# Editing a nanobody against a MarR family regulator

The target was a MarR family winged helix-turn-helix transcriptional regulator from Pseudomonadota.

Target sequence: MNQIDEINSLLSQNISLYDQWARAQGISYNMLAVLYGVSCYEGCTQKMIGERWGLPKQTVFSVCRQLKDKGWLDFEQADGDKREKLLHFTTQGRAAAEPIVDRLKAIETAVIGQVGAAEMENFINHLQRLNRITAQVIAQG

Starting nanobody, numbered sequentially rather than by an antibody scheme: EVQLVESGGGLVQTGDSLRLSCAASGSIFRANSTAWFRQAPGKQRELVARVYGKSFIIYADFAKVRFTISRDTAKQTVYLQMSSLRPEDTAVYYCAVYTGAERYWGQGTQVTVSS

Modelled complex:
């Protein structure tokens, strides 16, 4: 056990809090990630969701298909990579997803407010530096 | 690679408004977030505002009431609307884009607010 292990454990515990919250809303954490992505970002694609949340492409595909089967999402096929399909809420999907995403945004806003925006910025900077150095070290062999 | 160019800075008087622009050479809409920072002489660079996606916005306490960050998808541009400017707002203002692991900075635009 070292400092890298401790950081990863703390990040996993934080993710677990949101997973528990998502289950209380009646959805999985992976569904929450898709709902959040479609709600909050322009031009949201399966590829974007996988890259931003670190989810395997087959996981994102499966979740998006489940949401389409529920009647919440539609896809718009773009030329090229299948992961470049644009995701849109249906009327039913928007009505179901918006309350959940709004509650999540309220939670995030409150947490950021209690931690402090400046402290959150420092944390982001430290993590970015850690990831850059880790990538360099791994690439060196 | 994202190249960022800020504009709209200048010399203004206390109480004036000013709109800063940040033009990006790549797609800023696929970035995790876009932000404005400022650095006054002798001080550390500090967050002014950050926008995640369409509309999730974080403001520094000093900016919450007087400043508004926004994005224009069609123009690949991020704005900072500043109102009720004070001499304490005098700084170089920087645009930043976050693309996952990396942060890209513009060269900055000077804002000077005279009393």

All structures and effects on binding were computed, not measured.

## 1. R50I and G100Y

The first variant replaced R50 in CDR2, which formed a salt bridge with target E121, and G100 in CDR3, which grazed target Q128. Predicted binding was greatly reduced, and the starting design was retained. No reliable complex emerged; the lost charge pair, the added bulk or both may have been responsible.

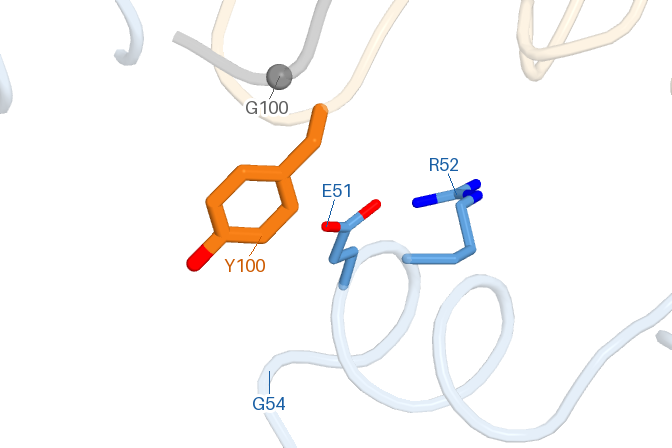
G100Y near target E51, R52 and G54, with the old residue in gray, the new in orange and target residues in blue. Only one of the repeated predictions is pictured each time, with dashes for its possible hydrogen bonds; the description keeps to bonds found in a majority of the models.

## 2. K54H and F56G

In CDR2, K54 hydrogen-bonded to the backbone of target S39 and C40 and lay along C40, Y41 and E42, while F56 rested on target E108, T109 and I112. Replacing both was predicted to be highly damaging. The variant could not be placed with confidence, plausibly because histidine lacks lysine's reach and glycine offers no side chain for packing.

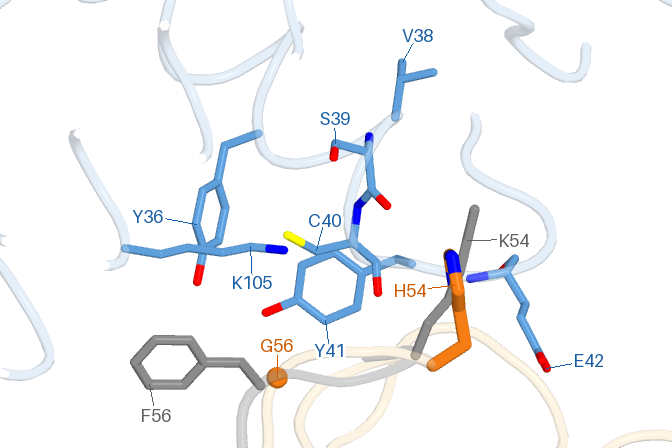
K54H and F56G with target Y36, V38 to E42 and K105.

## 3. I58V and Y59N

CDR2 residue I58 sat against target I112 and A117, and its neighbor Y59 brushed A117. The variant outperformed the starting design in silico and became the best design so far. V58 kept both hydrophobic contacts despite being smaller, and N59 remained peripheral, so the contacts did not explain the gain.

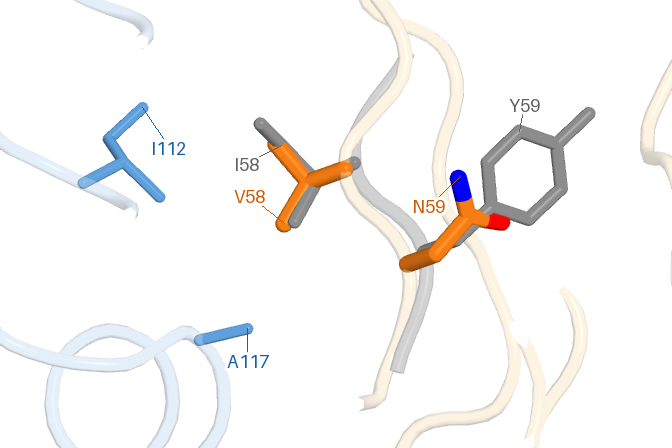
I58V and Y59N beside target I112 and A117.

## 4. G53L and V58M

Two CDR2 residues were enlarged: G53, at the edge of target C40 and Y41, and V58, on target I112 and A117. Computed binding went down sharply, and neither edit was kept. With no dependable pose, crowding at either site was only a possible explanation.

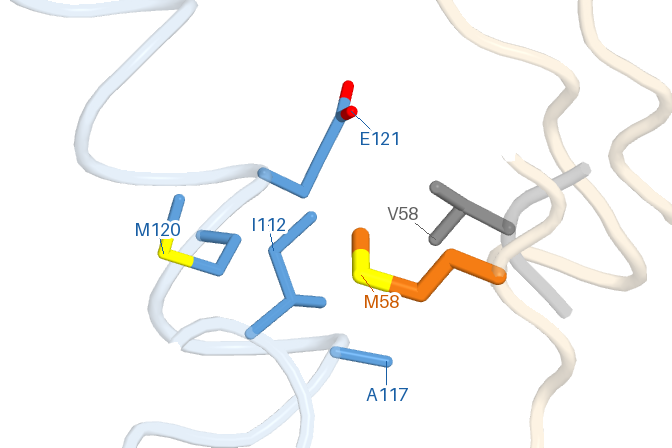
V58M with target I112, A117, M120 and E121.

## 5. R50Y and G53E

Tyrosine replaced R50, the salt-bridge partner of target E121, and glutamate replaced G53, which skimmed target C40 and Y41. This variant fell far below the best design so far in silico. It had no credible binding pose. Removing a positive charge while adding a negative one probably suited this acidic site poorly.

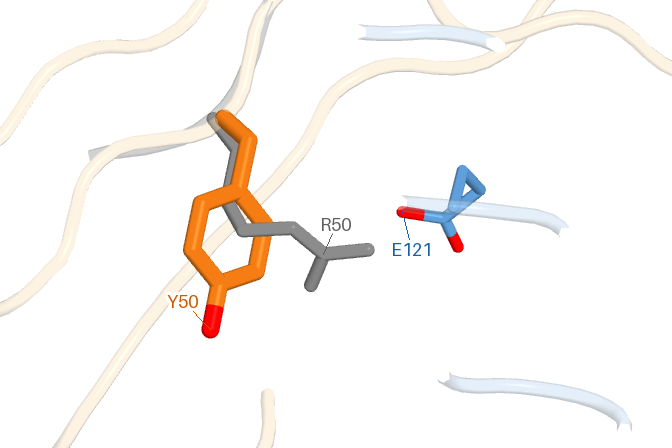
R50Y near target E121, with the variant superimposed on the earlier design's pose.

## 6. Y98F and G100L

In CDR3, Y98 made only marginal contact with target Q128, and G100 had no consistent partner. Predicted binding was improved, and both edits were carried forward. L100 lay against target R52, and the backbones of binder T99 and L100 hydrogen-bonded to Q128, whereas F98 scarcely reached target E121. Leucine packing along the arginine side chain may have helped, although neither edit was tested alone.

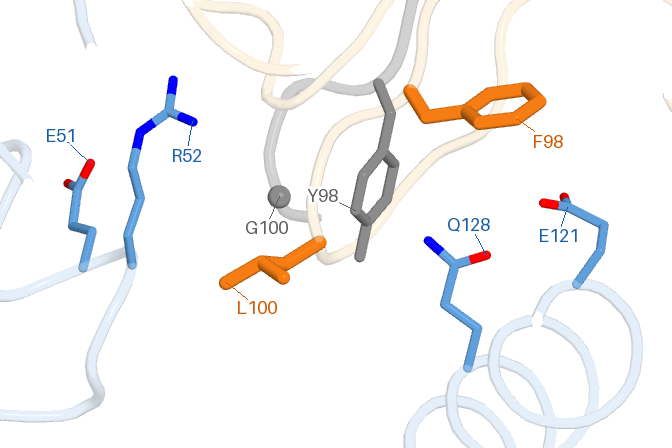
G100L and Y98F with target E51, R52, E121 and Q128.

## 7. N32D and F56M

N32 in CDR1 hydrogen-bonded to target R52, and F56 now covered target K105, E108 and I112. Editing both lowered computed binding greatly, and the variant was dropped. D32 gained a salt bridge with R52, but M56 left E108 and I112 to contact target Y36, C40 and K105. Losing the aromatic packing likely outweighed the new charge pair.

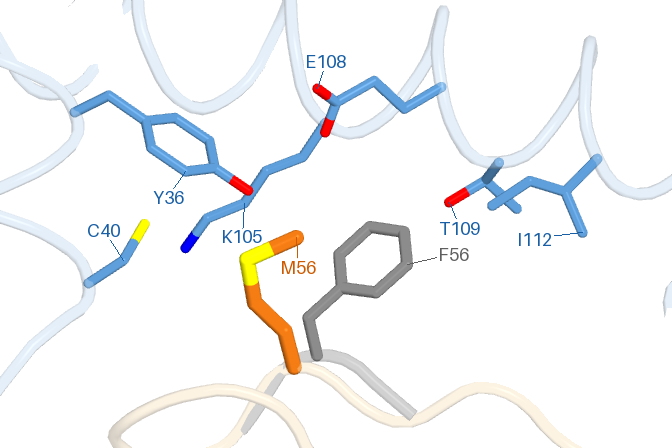
F56M among target Y36, C40, K105, E108, T109 and I112.

## 8. F98R and R103S

F98 only grazed target E121, whereas R103, also in CDR3, formed a salt bridge with it, contacted target N125 and hydrogen-bonded to target Q128. The two edits were predicted to be advantageous together, giving a new best design so far. R98 took over the salt bridge and leaned on target I124, while S103 retained faint contact with Q128. Position 98 may be the better place from which to present arginine to E121.

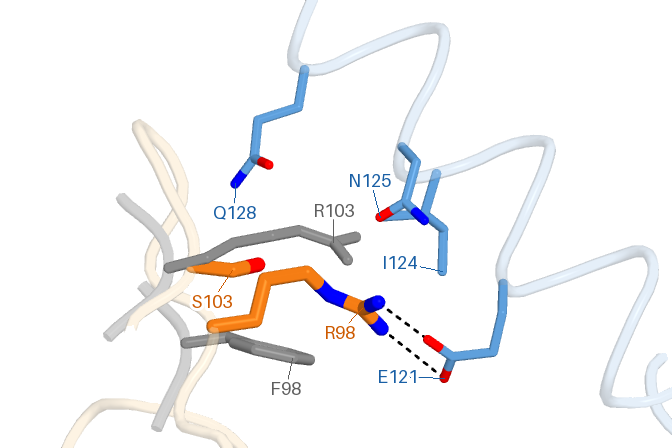
R103S and F98R with target E121, I124, N125 and Q128.

## 9. Y52N and V58A

This variant shortened two CDR2 residues: Y52, in slight contact with target I124, and V58, seated on target I112 and A117. It underperformed markedly in silico and was discarded. Neither new residue held a steady contact, and binder F56 lost target K105 and E108. New hydrogen bonds from binder K54 and S103 apparently could not offset the lost packing.

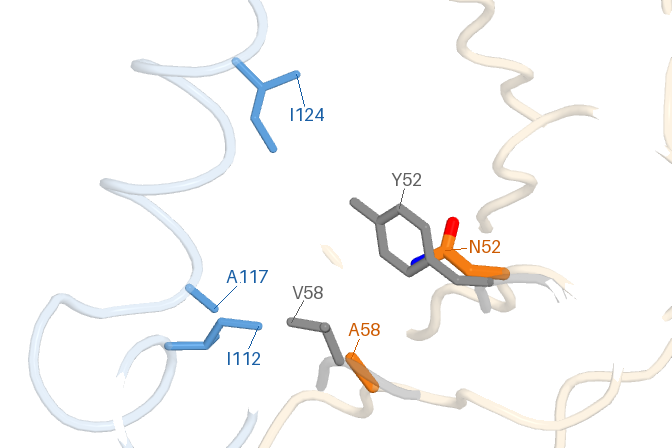
V58A and Y52N near target I112, A117 and I124.

## 10. R98P and A101L

Within CDR3, R98 engaged target E121 and I124, and A101 lightly touched target Q128 and R132. Predicted binding was reduced by these edits, so neither was retained. L101 packed against target N131 and R132 and made a backbone hydrogen bond to R132, but P98 merely brushed Q128. The missing salt bridge, or proline's constraint on the loop, probably cost more than leucine added.

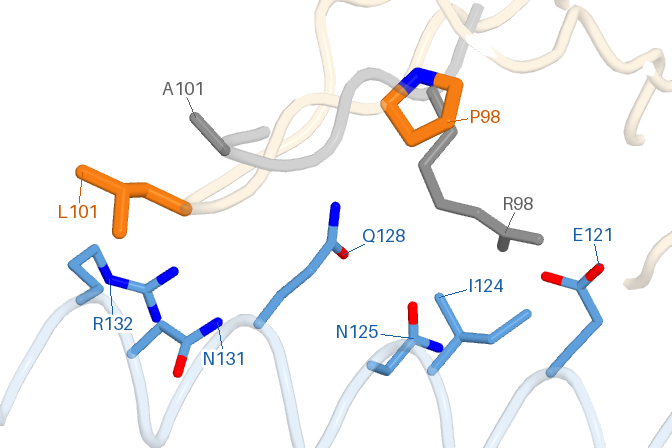
A101L and R98P with target E121, I124, Q128, N131 and R132.

## 11. A31L and N32D

Both CDR1 residues hydrogen-bonded to target R52, A31 through its backbone. Predicted binding was essentially unchanged, and the best design so far stood. L31 kept the backbone bond and added packing against target Y41, M48 and R52, while D32 hardly touched R52, forming no salt bridge this time. The gain and loss may have canceled.

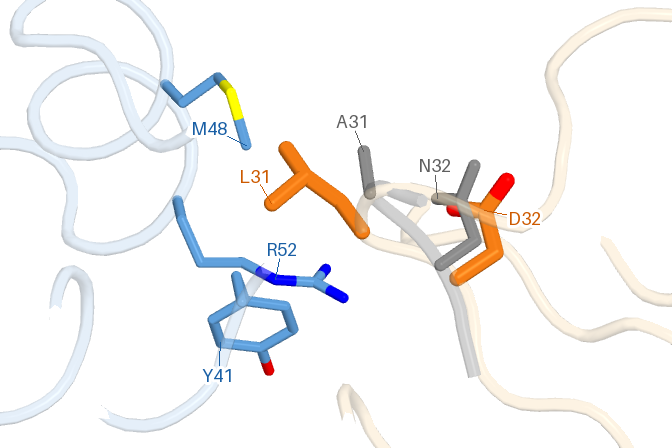
A31L and N32D beside target Y41, M48 and R52.

## 12. R50N and A101Q

Amide side chains replaced R50, which paired with target E121, and A101, on the fringe of target Q128 and R132. Computed binding went down, and the edits were set aside. N50 hydrogen-bonded to E121, and Q101 stayed peripheral. Despite some added packing elsewhere, a neutral hydrogen bond seemed a poor substitute for the salt bridge.

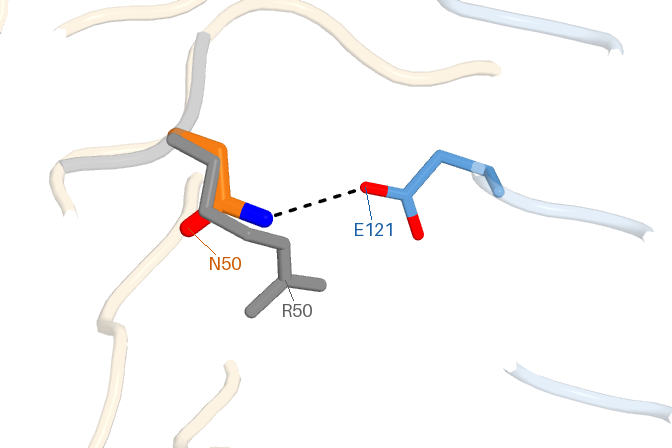
R50N next to target E121.

## 13. F56A and N59Y

F56, lying across target K105, E108 and I112, was cut to alanine, and N59, just touching target A117, reverted to tyrosine. The combination was predicted to be severely damaging and was not adopted. Neither new residue had a stable partner, and binder V58 lost target I112 and A117, although polar contacts appeared elsewhere. This suggested that the phenyl ring helped seat this stretch of CDR2.

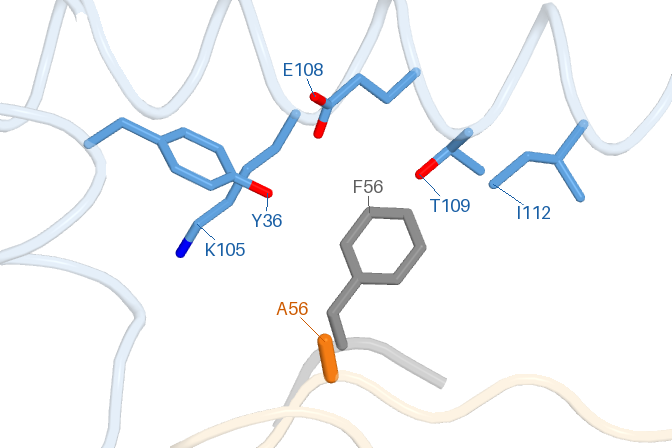
F56A with target Y36, K105, E108, T109 and I112.

## 14. G53V and N59D

G53 made little contact with target C40 and Y41, as did N59 with target A117. Predicted binding was strongly reduced, and both edits were rejected. D59 remained marginal and V53 pressed against target E42, while binder K54 lost its backbone bond to C40 and its packing with Y41 and E42. A side chain at position 53 may displace K54, consistent with variants 4 and 5, though each included a second edit.

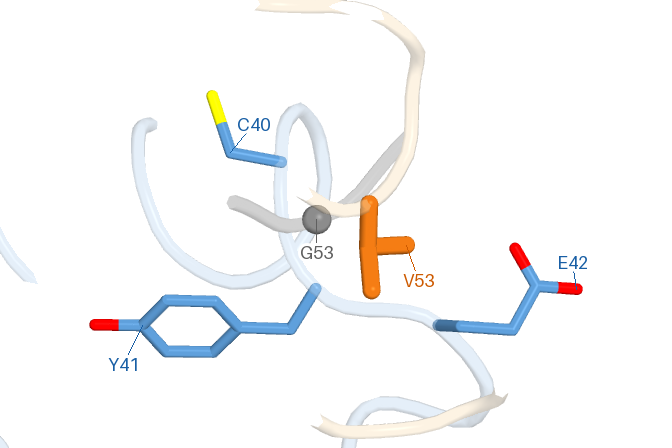
G53V beside target C40, Y41 and E42.

## 15. N32R and R98K

N32 hydrogen-bonded to target R52, and R98 bridged to target E121 while contacting I124. With both replaced, the variant underperformed the best design so far in silico. R32 brought a positive charge close to R52, and K98 contacted target Q128 instead of E121. Repulsion and the lost salt bridge could each have contributed.

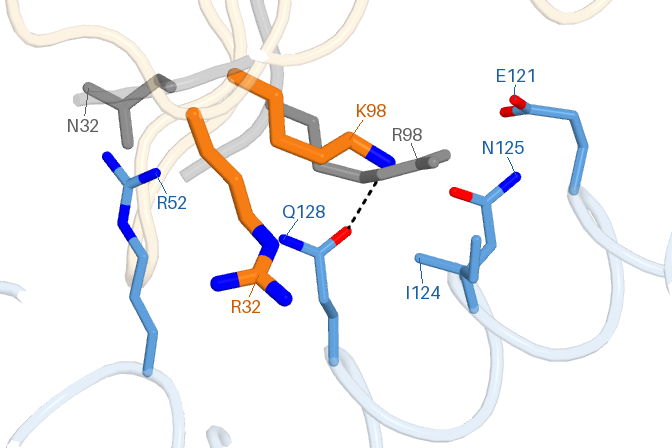
R98K and N32R with target R52, E121, I124, N125 and Q128.

## 16. F56Y and R98N

A hydroxyl was added to F56, which rested on target K105, E108 and I112, and asparagine replaced R98, the partner of target E121 and I124. Computed binding went down steeply, and neither edit was kept. Y56 retained I112 and hydrogen-bonded to target T109 but left K105 and E108, while N98 only skimmed target I124 and Q128. The lost salt bridge, the altered ring packing or both likely accounted for the drop.

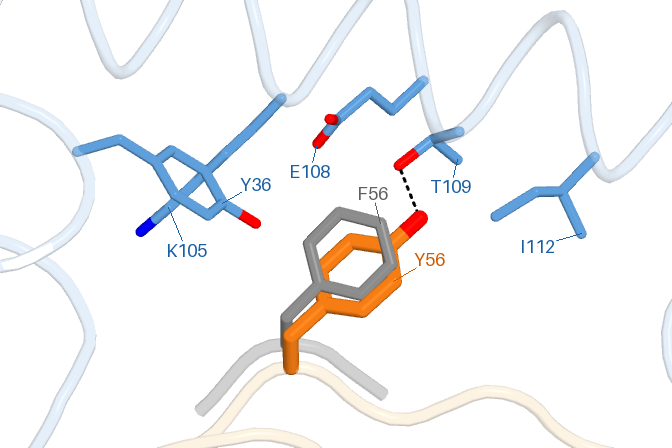
F56Y among target Y36, K105, E108, T109 and I112.

## The final design and what the target favors

Variant 8 was the best overall. It carried I58V, Y59N, Y98R, G100L and R103S relative to the starting design, which it far outperformed in silico, and its interface was confidently predicted.

Final sequence: EVQLVESGGGLVQTGDSLRLSCAASGSIFRANSTAWFRQAPGKQRELVARVYGKSFIVNADFAKVRFTISRDTAKQTVYLQMSSLRPEDTAVYYCAVRTLAESYWGQGTQVTVSS

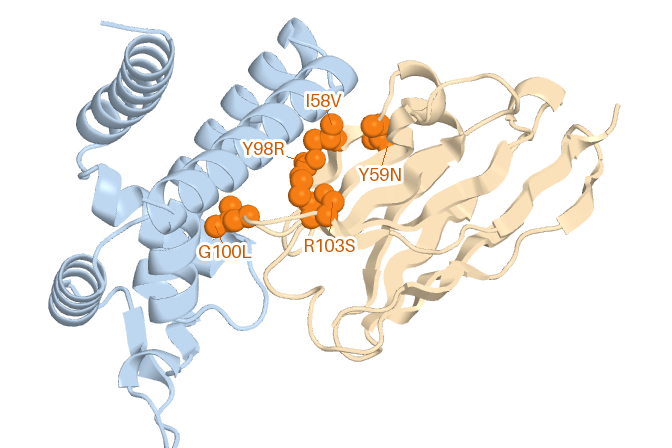
The final complex, with the target in pale blue, the binder in pale orange and side chains that differ from the start as orange spheres.

Because edits came in pairs, preferences at single positions are inferences. The predictions favor arginines at binder positions 50 and 98, both paired with target E121. They also favor phenylalanine at 56 against target K105, E108 and I112, and a compact branched side chain such as valine at 58 on target I112 and A117. Glycine at 53 and lysine at 54 appear to suit target S39 to E42. Around target R52, they favor leucine at 100 and hydrogen bonds from binder N32 and the backbone of residue 31.

The predictions argue against removing either arginine, even for lysine at 98, and against adding a side chain at 53, replacing F56, using alanine or methionine at 58, or placing a positive charge beside target R52. Extra contacts elsewhere did not rescue predicted binding when these central interactions were lost.